# Designing a minibinder against the small subunit of acetolactate synthase 2

The target was the acetolactate synthase 2 small subunit from Gammaproteobacteria.

Target sequence: MKHTLFIVAKQRPEVLERLLRVTRHRGFSIINMQVHLNDEGLIEVNMQVQSARAVTLLSNQLDKLIDVTCCEVLNNANSAHCANE

Starting binder sequence: SFYFYDFSKEQRRLVKIVMEKLKKVRSVEDFKRVAKEVAKMKLNGRKLRVIAHEDKKTGNLILEVNGQYRFTVDLKKKRVISIEMRFEEENQ

This is the structural model for those sequences.
């Protein structure tokens, strides 16, 4: 099942690698990643993943990572917003 | 794994190098020079397919590499404002 996660994090050298590592360790395949770098030293990431596992386990883990300020699962609904900016 | 280390190590280096080159872009001429430099780089022994163009709606400069990476540069801000990375395409 495919999921899209929207992640806001501080722009640090290792944050993208950490996102990828945790995602893979939880058993999710990564299809693509779009990264937007804003003027405030943050990155906004849209990551599309695929797994049979519950995506909330991944999103909860990503939300706990250092430098991650929010992680939201965008299911097949198109109402998306980073409410926790 | 397929996985992030074996697959992404060389791709991570590519993205890092391209980002560092694009940070120095101050003009369209600089951008064209970076595009030529990236086109000479190799990934897994193969030359990169590079497409460089301007988004006429925004005035941003777009660098596409191998159909997998798309870098957007804002010349007013003199920096990369977005990166799109495709790792494996499952289809539409």
């Amino acid at each position: 099942m495919k999921h899209t996660l929207f992640i806001v994090a501080k722009q640090r050298p290792e944050v993208l690698e950490r996102l990828l590592r945790v995602t893979r360790h939880r058993g999710f395949s990564i299809i693509n990643m779009q990264v937007h770098l804003n003027d405030e030293g943050l990155i906004e990431v849209n990551m599309q993943v695929q797994s049979a596992r519950a995506v909330t386990l991944l999103s909860n883990q990503l939300d706990k990572l250092i430098d991650v300020t929010c992680c939201e699962v965008l299911n097949n609904a198109n109402s998306a917003h980073c409410a926790n900016e | 794994s397929f996985y992030f280390y074996d697959f992404s190590k060389e791709q991570r280096r590519l993205v890092k190098i391209v980002m560092e080159k694009l940070k120095k872009v101050r003009s369209v001429e600089d951008f064209k020079r970076v595009a030529k430099e990236v086109a000479k780089m190799k990934l897994n022994g193969r030359k990169l397919r590079v497409i460089a163009h301007e988004d006429k709606k925004t005035g941003n400069l777009i660098l596409e590499v191998n159909g997998q990476y798309r870098f957007t540069v804002d010349l007013k801000k003199k920096r990369v404002i977005s990166i799109e990375m495709r790792f494996e395409e499952e289809n539409q």

Every structure and outcome described here was predicted by computation, and none was measured.

## Step 1: S1W

The binder substitution S1W ranked level with the starting design, which remained the reference, meaning the best design so far. Neither serine nor tryptophan made a lasting contact from this terminal loop, so the added hydrophobic surface apparently went unused.

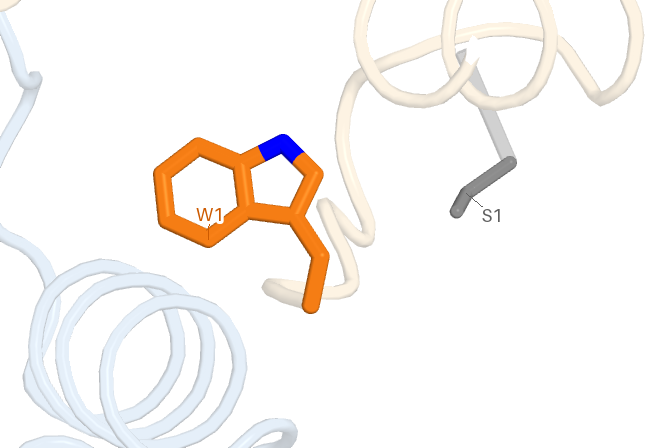
S1W, with the old binder overlaid on the new pose, the old side chain gray and the new orange; target residues, blue in close-ups, are too distant to appear. Only one of the repeated predictions is pictured each time, with dashes for its possible hydrogen bonds; the description keeps to bonds found in a majority of the models.

## Step 2: I81V + I83K

I81V + I83K came out far behind in the prediction and was discarded. In the reference, these residues of binder strand 4 formed backbone hydrogen bonds with target L37 and V35, respectively, and the I83 side chain lay against L37. The variant could not be placed reliably. A charged lysine beside hydrophobic residues is a plausible cause, although neither substitution was tested alone.

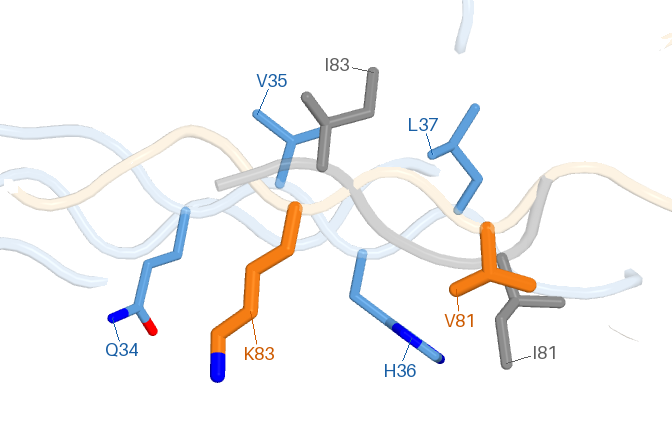
I81V + I83K overlaid on the reference pose, beside target Q34, V35, H36 and L37.

## Step 3: R79K + I81R + S82G

R79K + I81R + S82G ranked lower and was not kept. Binder R79 had formed a salt bridge with target D39, I81 had paired with the target backbone, and S82 had rested against target H36. No dependable pose emerged. Charge at position 81 or a flexible glycine at 82 may have unsettled the strand.

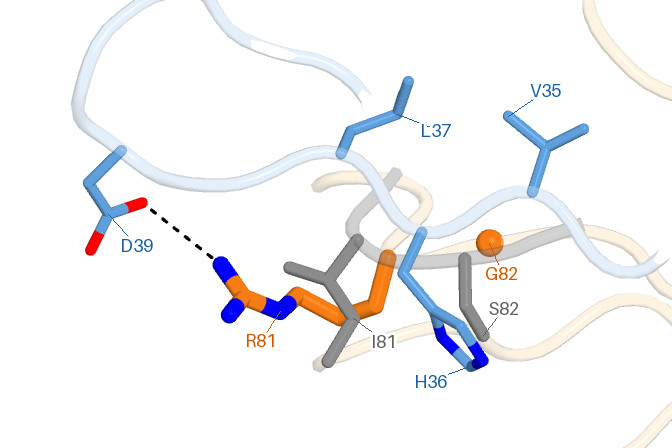
I81R and S82G near target V35, H36, L37 and D39.

## Step 4: R79Q + R86Y

R79Q + R86Y was predicted to impair binding, so the reference stood. Both arginines sat on binder strand 4, with R79 bridging to target D39 and R86 lying against target N32. The variant's placement was uncertain, and the decline could not be assigned to either substitution.

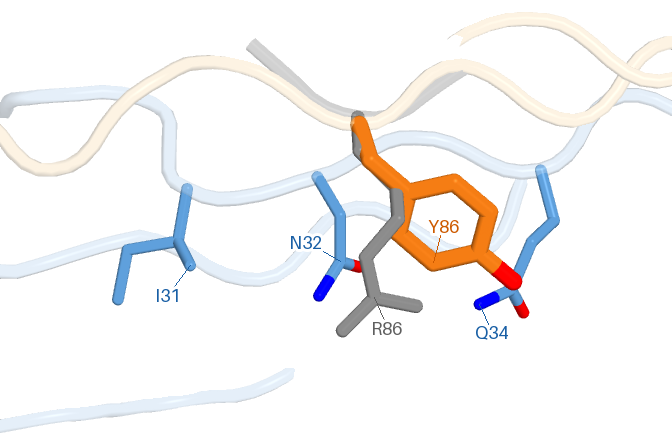
R86Y near target I31, N32 and Q34.

## Step 5: M19L + F87E + E89P

M19L + F87E + E89P came out behind and was dropped. Binder M19, in helix 1, had only grazed target L37, and loop residue E89 had no regular partner. Binder F87, however, had nestled against target L20, I30 and I31 while hydrogen bonding to the I31 backbone. Glutamate would suit that hydrophobic patch poorly, making it the likeliest cause, though the variant gave no trustworthy pose.

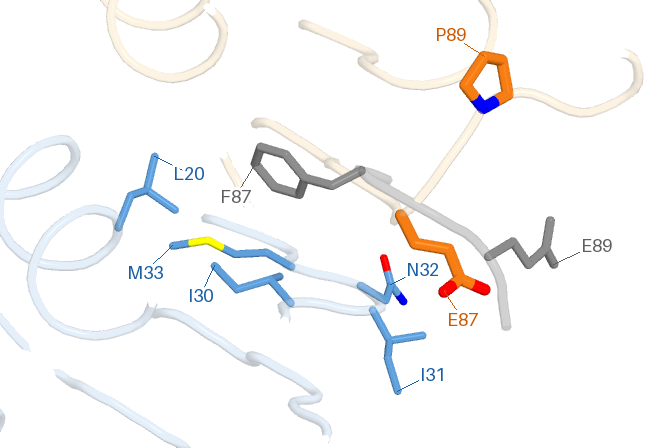
F87E and E89P with target L20, I30, I31, N32 and M33.

## Step 6: R79K + E90A

R79K + E90A left the ranking essentially unchanged and was not adopted. Lysine preserved the positive charge and the salt bridge to target D39. Alanine gave up the binder loop's faint contacts with target K2 and I31, and binder I83 lost its packing against target L37, without evident net cost.

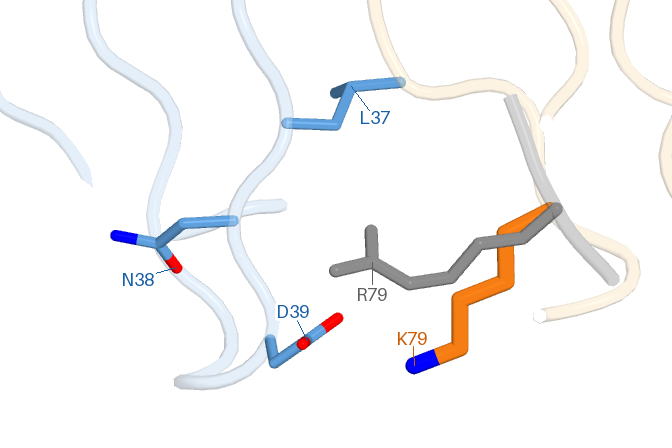
R79K beside target L37, N38 and D39.

## Step 7: R79S

R79S tied with the reference, which stayed in place. Serine lost the salt bridge to target D39, and binder I83 again eased off target L37, while binder E84 gained a hydrogen bond to target N32. The salt bridge therefore seemed dispensable, or at least easily offset.

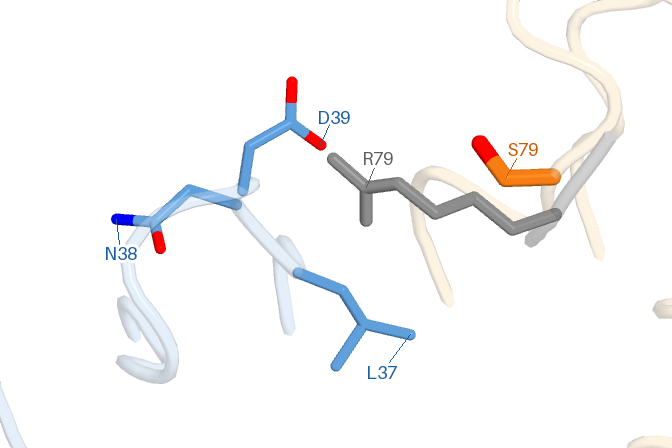
R79S beside target L37, N38 and D39.

## Step 8: R79Y

R79Y ranked lower and was set aside. The model could not settle on a pose. Losing the charge opposite target D39 cannot alone explain this, because serine had been tolerated. The bulky aromatic ring was more probably the difficulty.

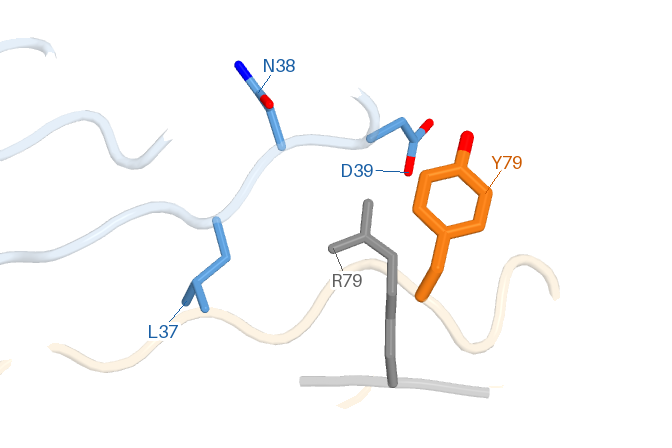
R79Y overlaid on the reference pose, near target L37, N38 and D39.

## Step 9: V80A + R86F

V80A + R86F was predicted to impair binding and went no further. Binder V80 had brushed target L37, and R86 had contacted target N32. Alanine favors strands less than valine does, and phenylalanine offers little to a polar asparagine. Either could have mattered, but there was no reliable pose to inspect.

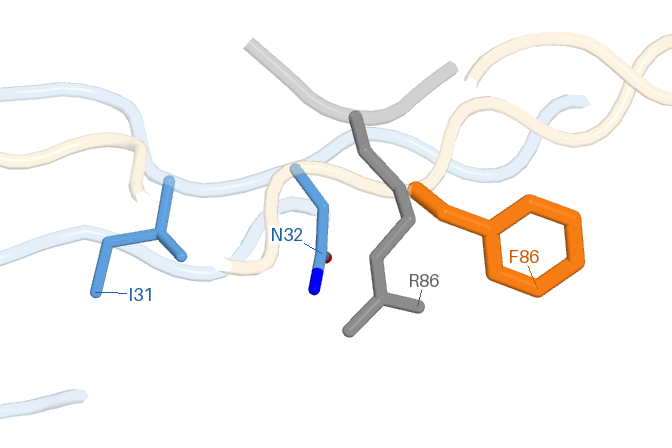
R86F overlaid on the reference pose, near target I31 and N32.

## Step 10: R12D

R12D came out far ahead in the prediction and became the reference. In binder helix 1, arginine had formed a salt bridge with target E17. Aspartate instead bridged to target R24 and lay against L20, while binder E84 lost its packing against target Q34.

This target helix carries both R21 and R24, so an acidic side chain probably suited the local charge better. An existing salt bridge does not prove that a position has its most favorable charge.

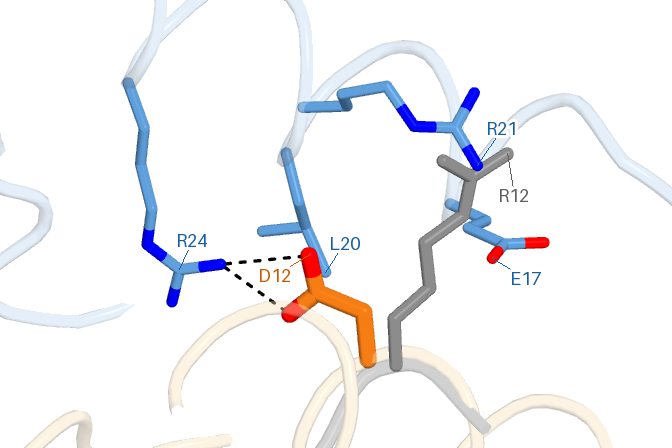
R12D, with the old binder overlaid on the new pose, among target E17, L20, R21 and R24.

## Step 11: R86L

R86L ranked lower than the new reference and was rejected. Arginine and leucine both made only glancing contact with target I31 and N32, so the contacts did not explain the decline.

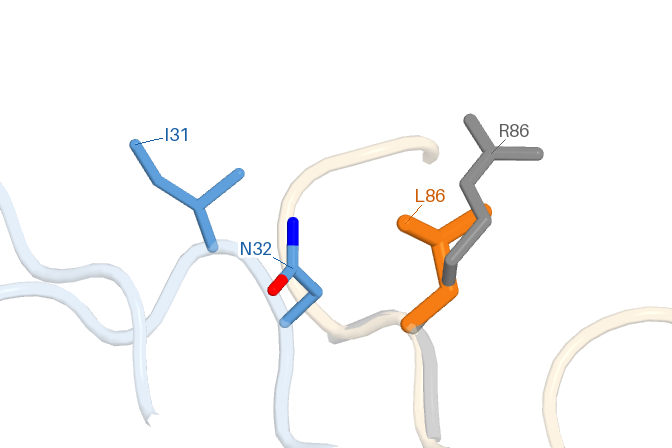
R86L beside target I31 and N32.

## Step 12: K9P + S82L + E90A

K9P + S82L + E90A fell far behind and was discarded. Binder K9 and E90 had no persistent partners, and S82 only skimmed target V35, H36 and L37. The variant had no well-defined pose. Proline lacks the backbone hydrogen bond donor that a helix needs and may have distorted helix 1 near binder D12, although crowding by leucine was also possible.

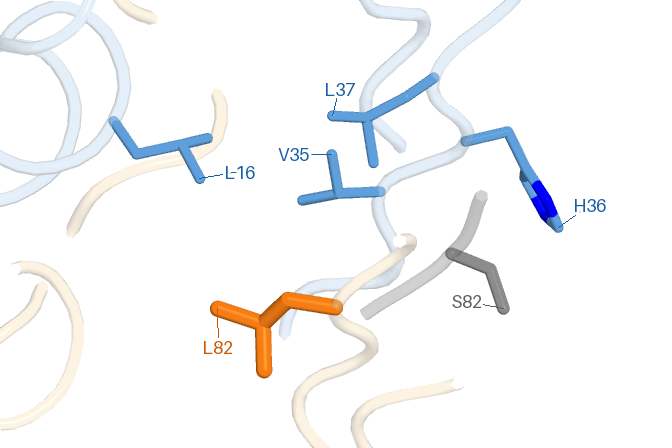
S82L overlaid on the reference pose, near target L16, V35, H36 and L37.

## Step 13: I83L

I83L was predicted to impair binding, so isoleucine stayed. Leucine kept the backbone hydrogen bond to target V35 but lost the side-chain packing against V35 and L37. Shape seemed to matter as well as hydrophobicity: isoleucine branches next to the backbone, which favors strands and probably fitted this surface more closely.

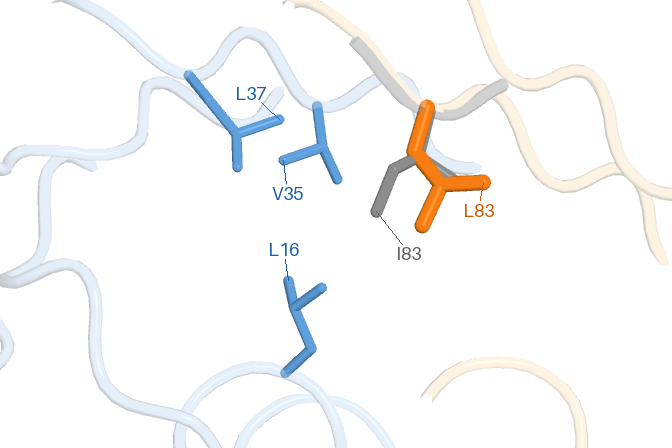
I83L with target L16, V35 and L37.

## Step 14: S8A + E90L

S8A + E90L made no appreciable difference to the prediction and was not carried forward. In binder helix 1, alanine rested against target R24 just as serine had, suggesting that the hydroxyl was unnecessary here. Binder position 90 remained unengaged.

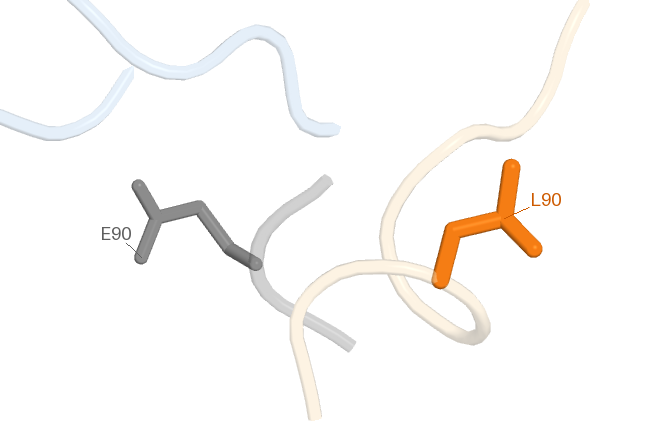
E90L, with the old binder overlaid on the new pose and no target residue near enough to draw.

## Step 15: R86Y + E90D

R86Y + E90D ranked alongside the reference without replacing it. Tyrosine made fuller contact with target N32 than arginine had, while aspartate found no partner. R86Y had also been part of the decline in step 4, but both its companion substitution and the reference differed there.

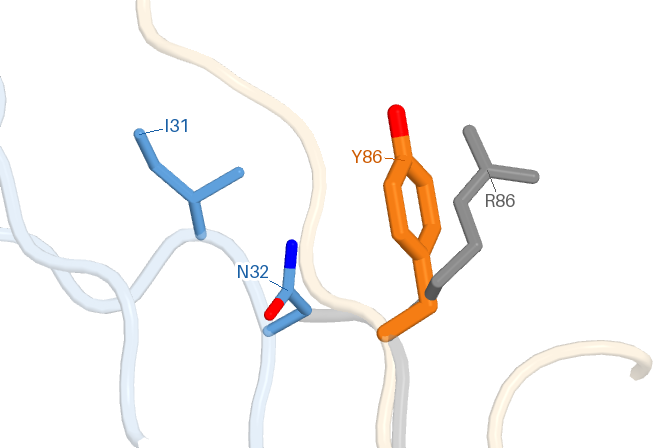
R86Y beside target I31 and N32.

## Step 16: F7Q + E90K

F7Q + E90K was predicted to improve binding, and both substitutions joined R12D in the reference. Neither binder position, 7 in helix 1 or 90 in the terminal loop, engaged the target consistently before or after. The contacts left this gain unexplained, and neither substitution could be credited alone.

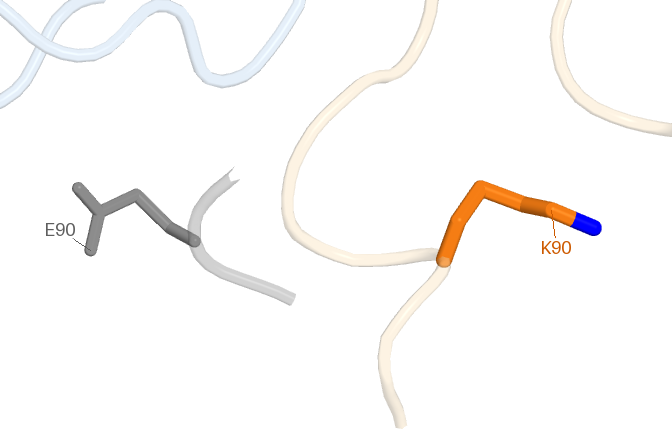
E90K, with the old binder overlaid on the new pose and no target residue within drawing distance.

## Step 17: K16R + M19W + I81V

K16R + M19W + I81V ranked far higher and became the reference. In binder helix 1, K16 had scarcely reached target E17, whereas arginine formed a salt bridge with it and lay along target P13 and E14. Binder M19 had only grazed target L37, whereas tryptophan spread across target Q11, R12, P13, L16 and L37. On the binder strand, V81 retained the backbone hydrogen bond to L37.

Binder E20 and K23 also settled against target P13, although E20 came close to the like-charged target E14. The broader helix contact probably drove the gain, but the three substitutions were not separated.

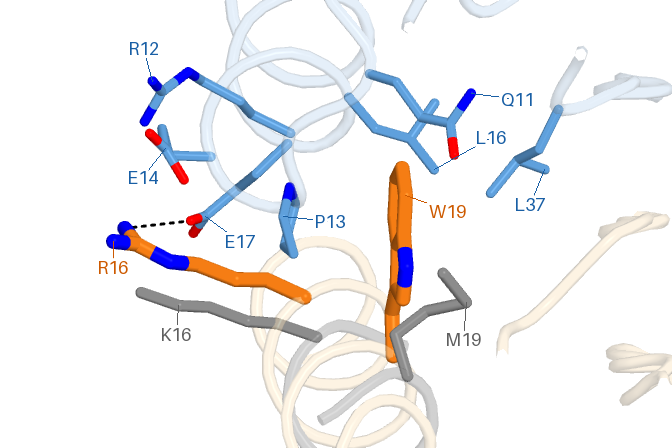
K16R and M19W among target Q11, R12, P13, E14, L16, E17 and L37.

## Step 18: R16N + R79Y + F87L

R16N + R79Y + F87L came out far behind, leaving the reference intact. Asparagine exchanged the salt bridge to target E17 for hydrogen bonding to the backbone of target L16 and E17. Tyrosine lost contact with target D39. Leucine merely brushed target S29, I30 and I31, without phenylalanine's packing or backbone hydrogen bond.

The pose also shifted. Binder W19 left target Q11 and R12 and gained V35, and binder S8 left target R24. New contacts from binder R13 to target E17 and from binder K23 to target Q11 evidently did not compensate. All three substitutions may have contributed.

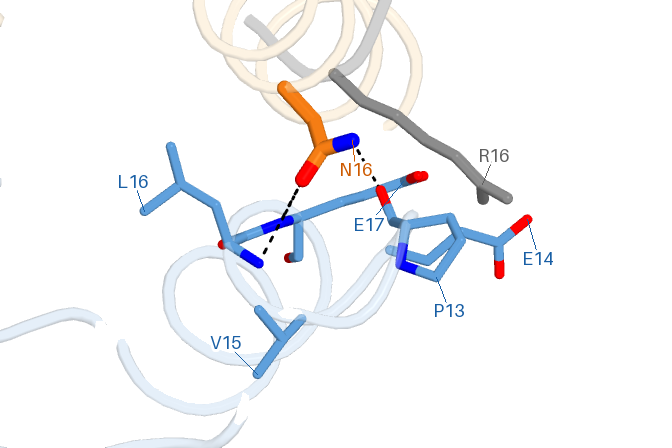
R16N with target P13, E14, V15, L16 and E17.

## The final design

The best design came from step 17 and carried F7Q + R12D + K16R + M19W + I81V + E90K. It ranked far higher than the start, and its interface was predicted with confidence.

Final binder sequence: SFYFYDQSKEQDRLVRIVWEKLKKVRSVEDFKRVAKEVAKMKLNGRKLRVIAHEDKKTGNLILEVNGQYRFTVDLKKKRVVSIEMRFEEKNQ

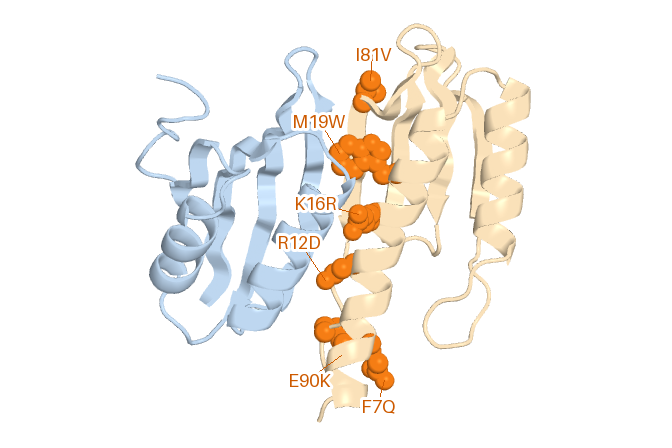
The final complex, with the target pale blue, the binder pale orange and side chains that differ from the start as orange spheres.

## What this target wants from a binder

The predictions favored a binder that paired with the target's strand and also covered the neighboring helix. Binder V81, I83, M85 and F87 made backbone hydrogen bonds to target L37, V35, M33 and I31, respectively. Hydrophobic side chains reinforced this pairing, with isoleucine preferred over leucine at 83, methionine at 85 against target L16, L20 and M33, and phenylalanine at 87 against target L20 and I30.

On binder helix 1, the predictions favored an acid at 12, facing target R21 and R24. They also favored arginine at 16, facing target E17, and a large aromatic at 19, reaching from target P13 to L37, although these two were introduced together. Binder K77 and R79 bridged to target D39, but position 79 also accepted lysine or serine.

The predictions argued against arginine at binder position 12, tyrosine at 79, and leucine at 83 or 86. Combined substitutions suggested, less firmly, avoiding charge at 83 or 87, a smaller side chain at 87, glycine in the pairing strand and proline in helix 1.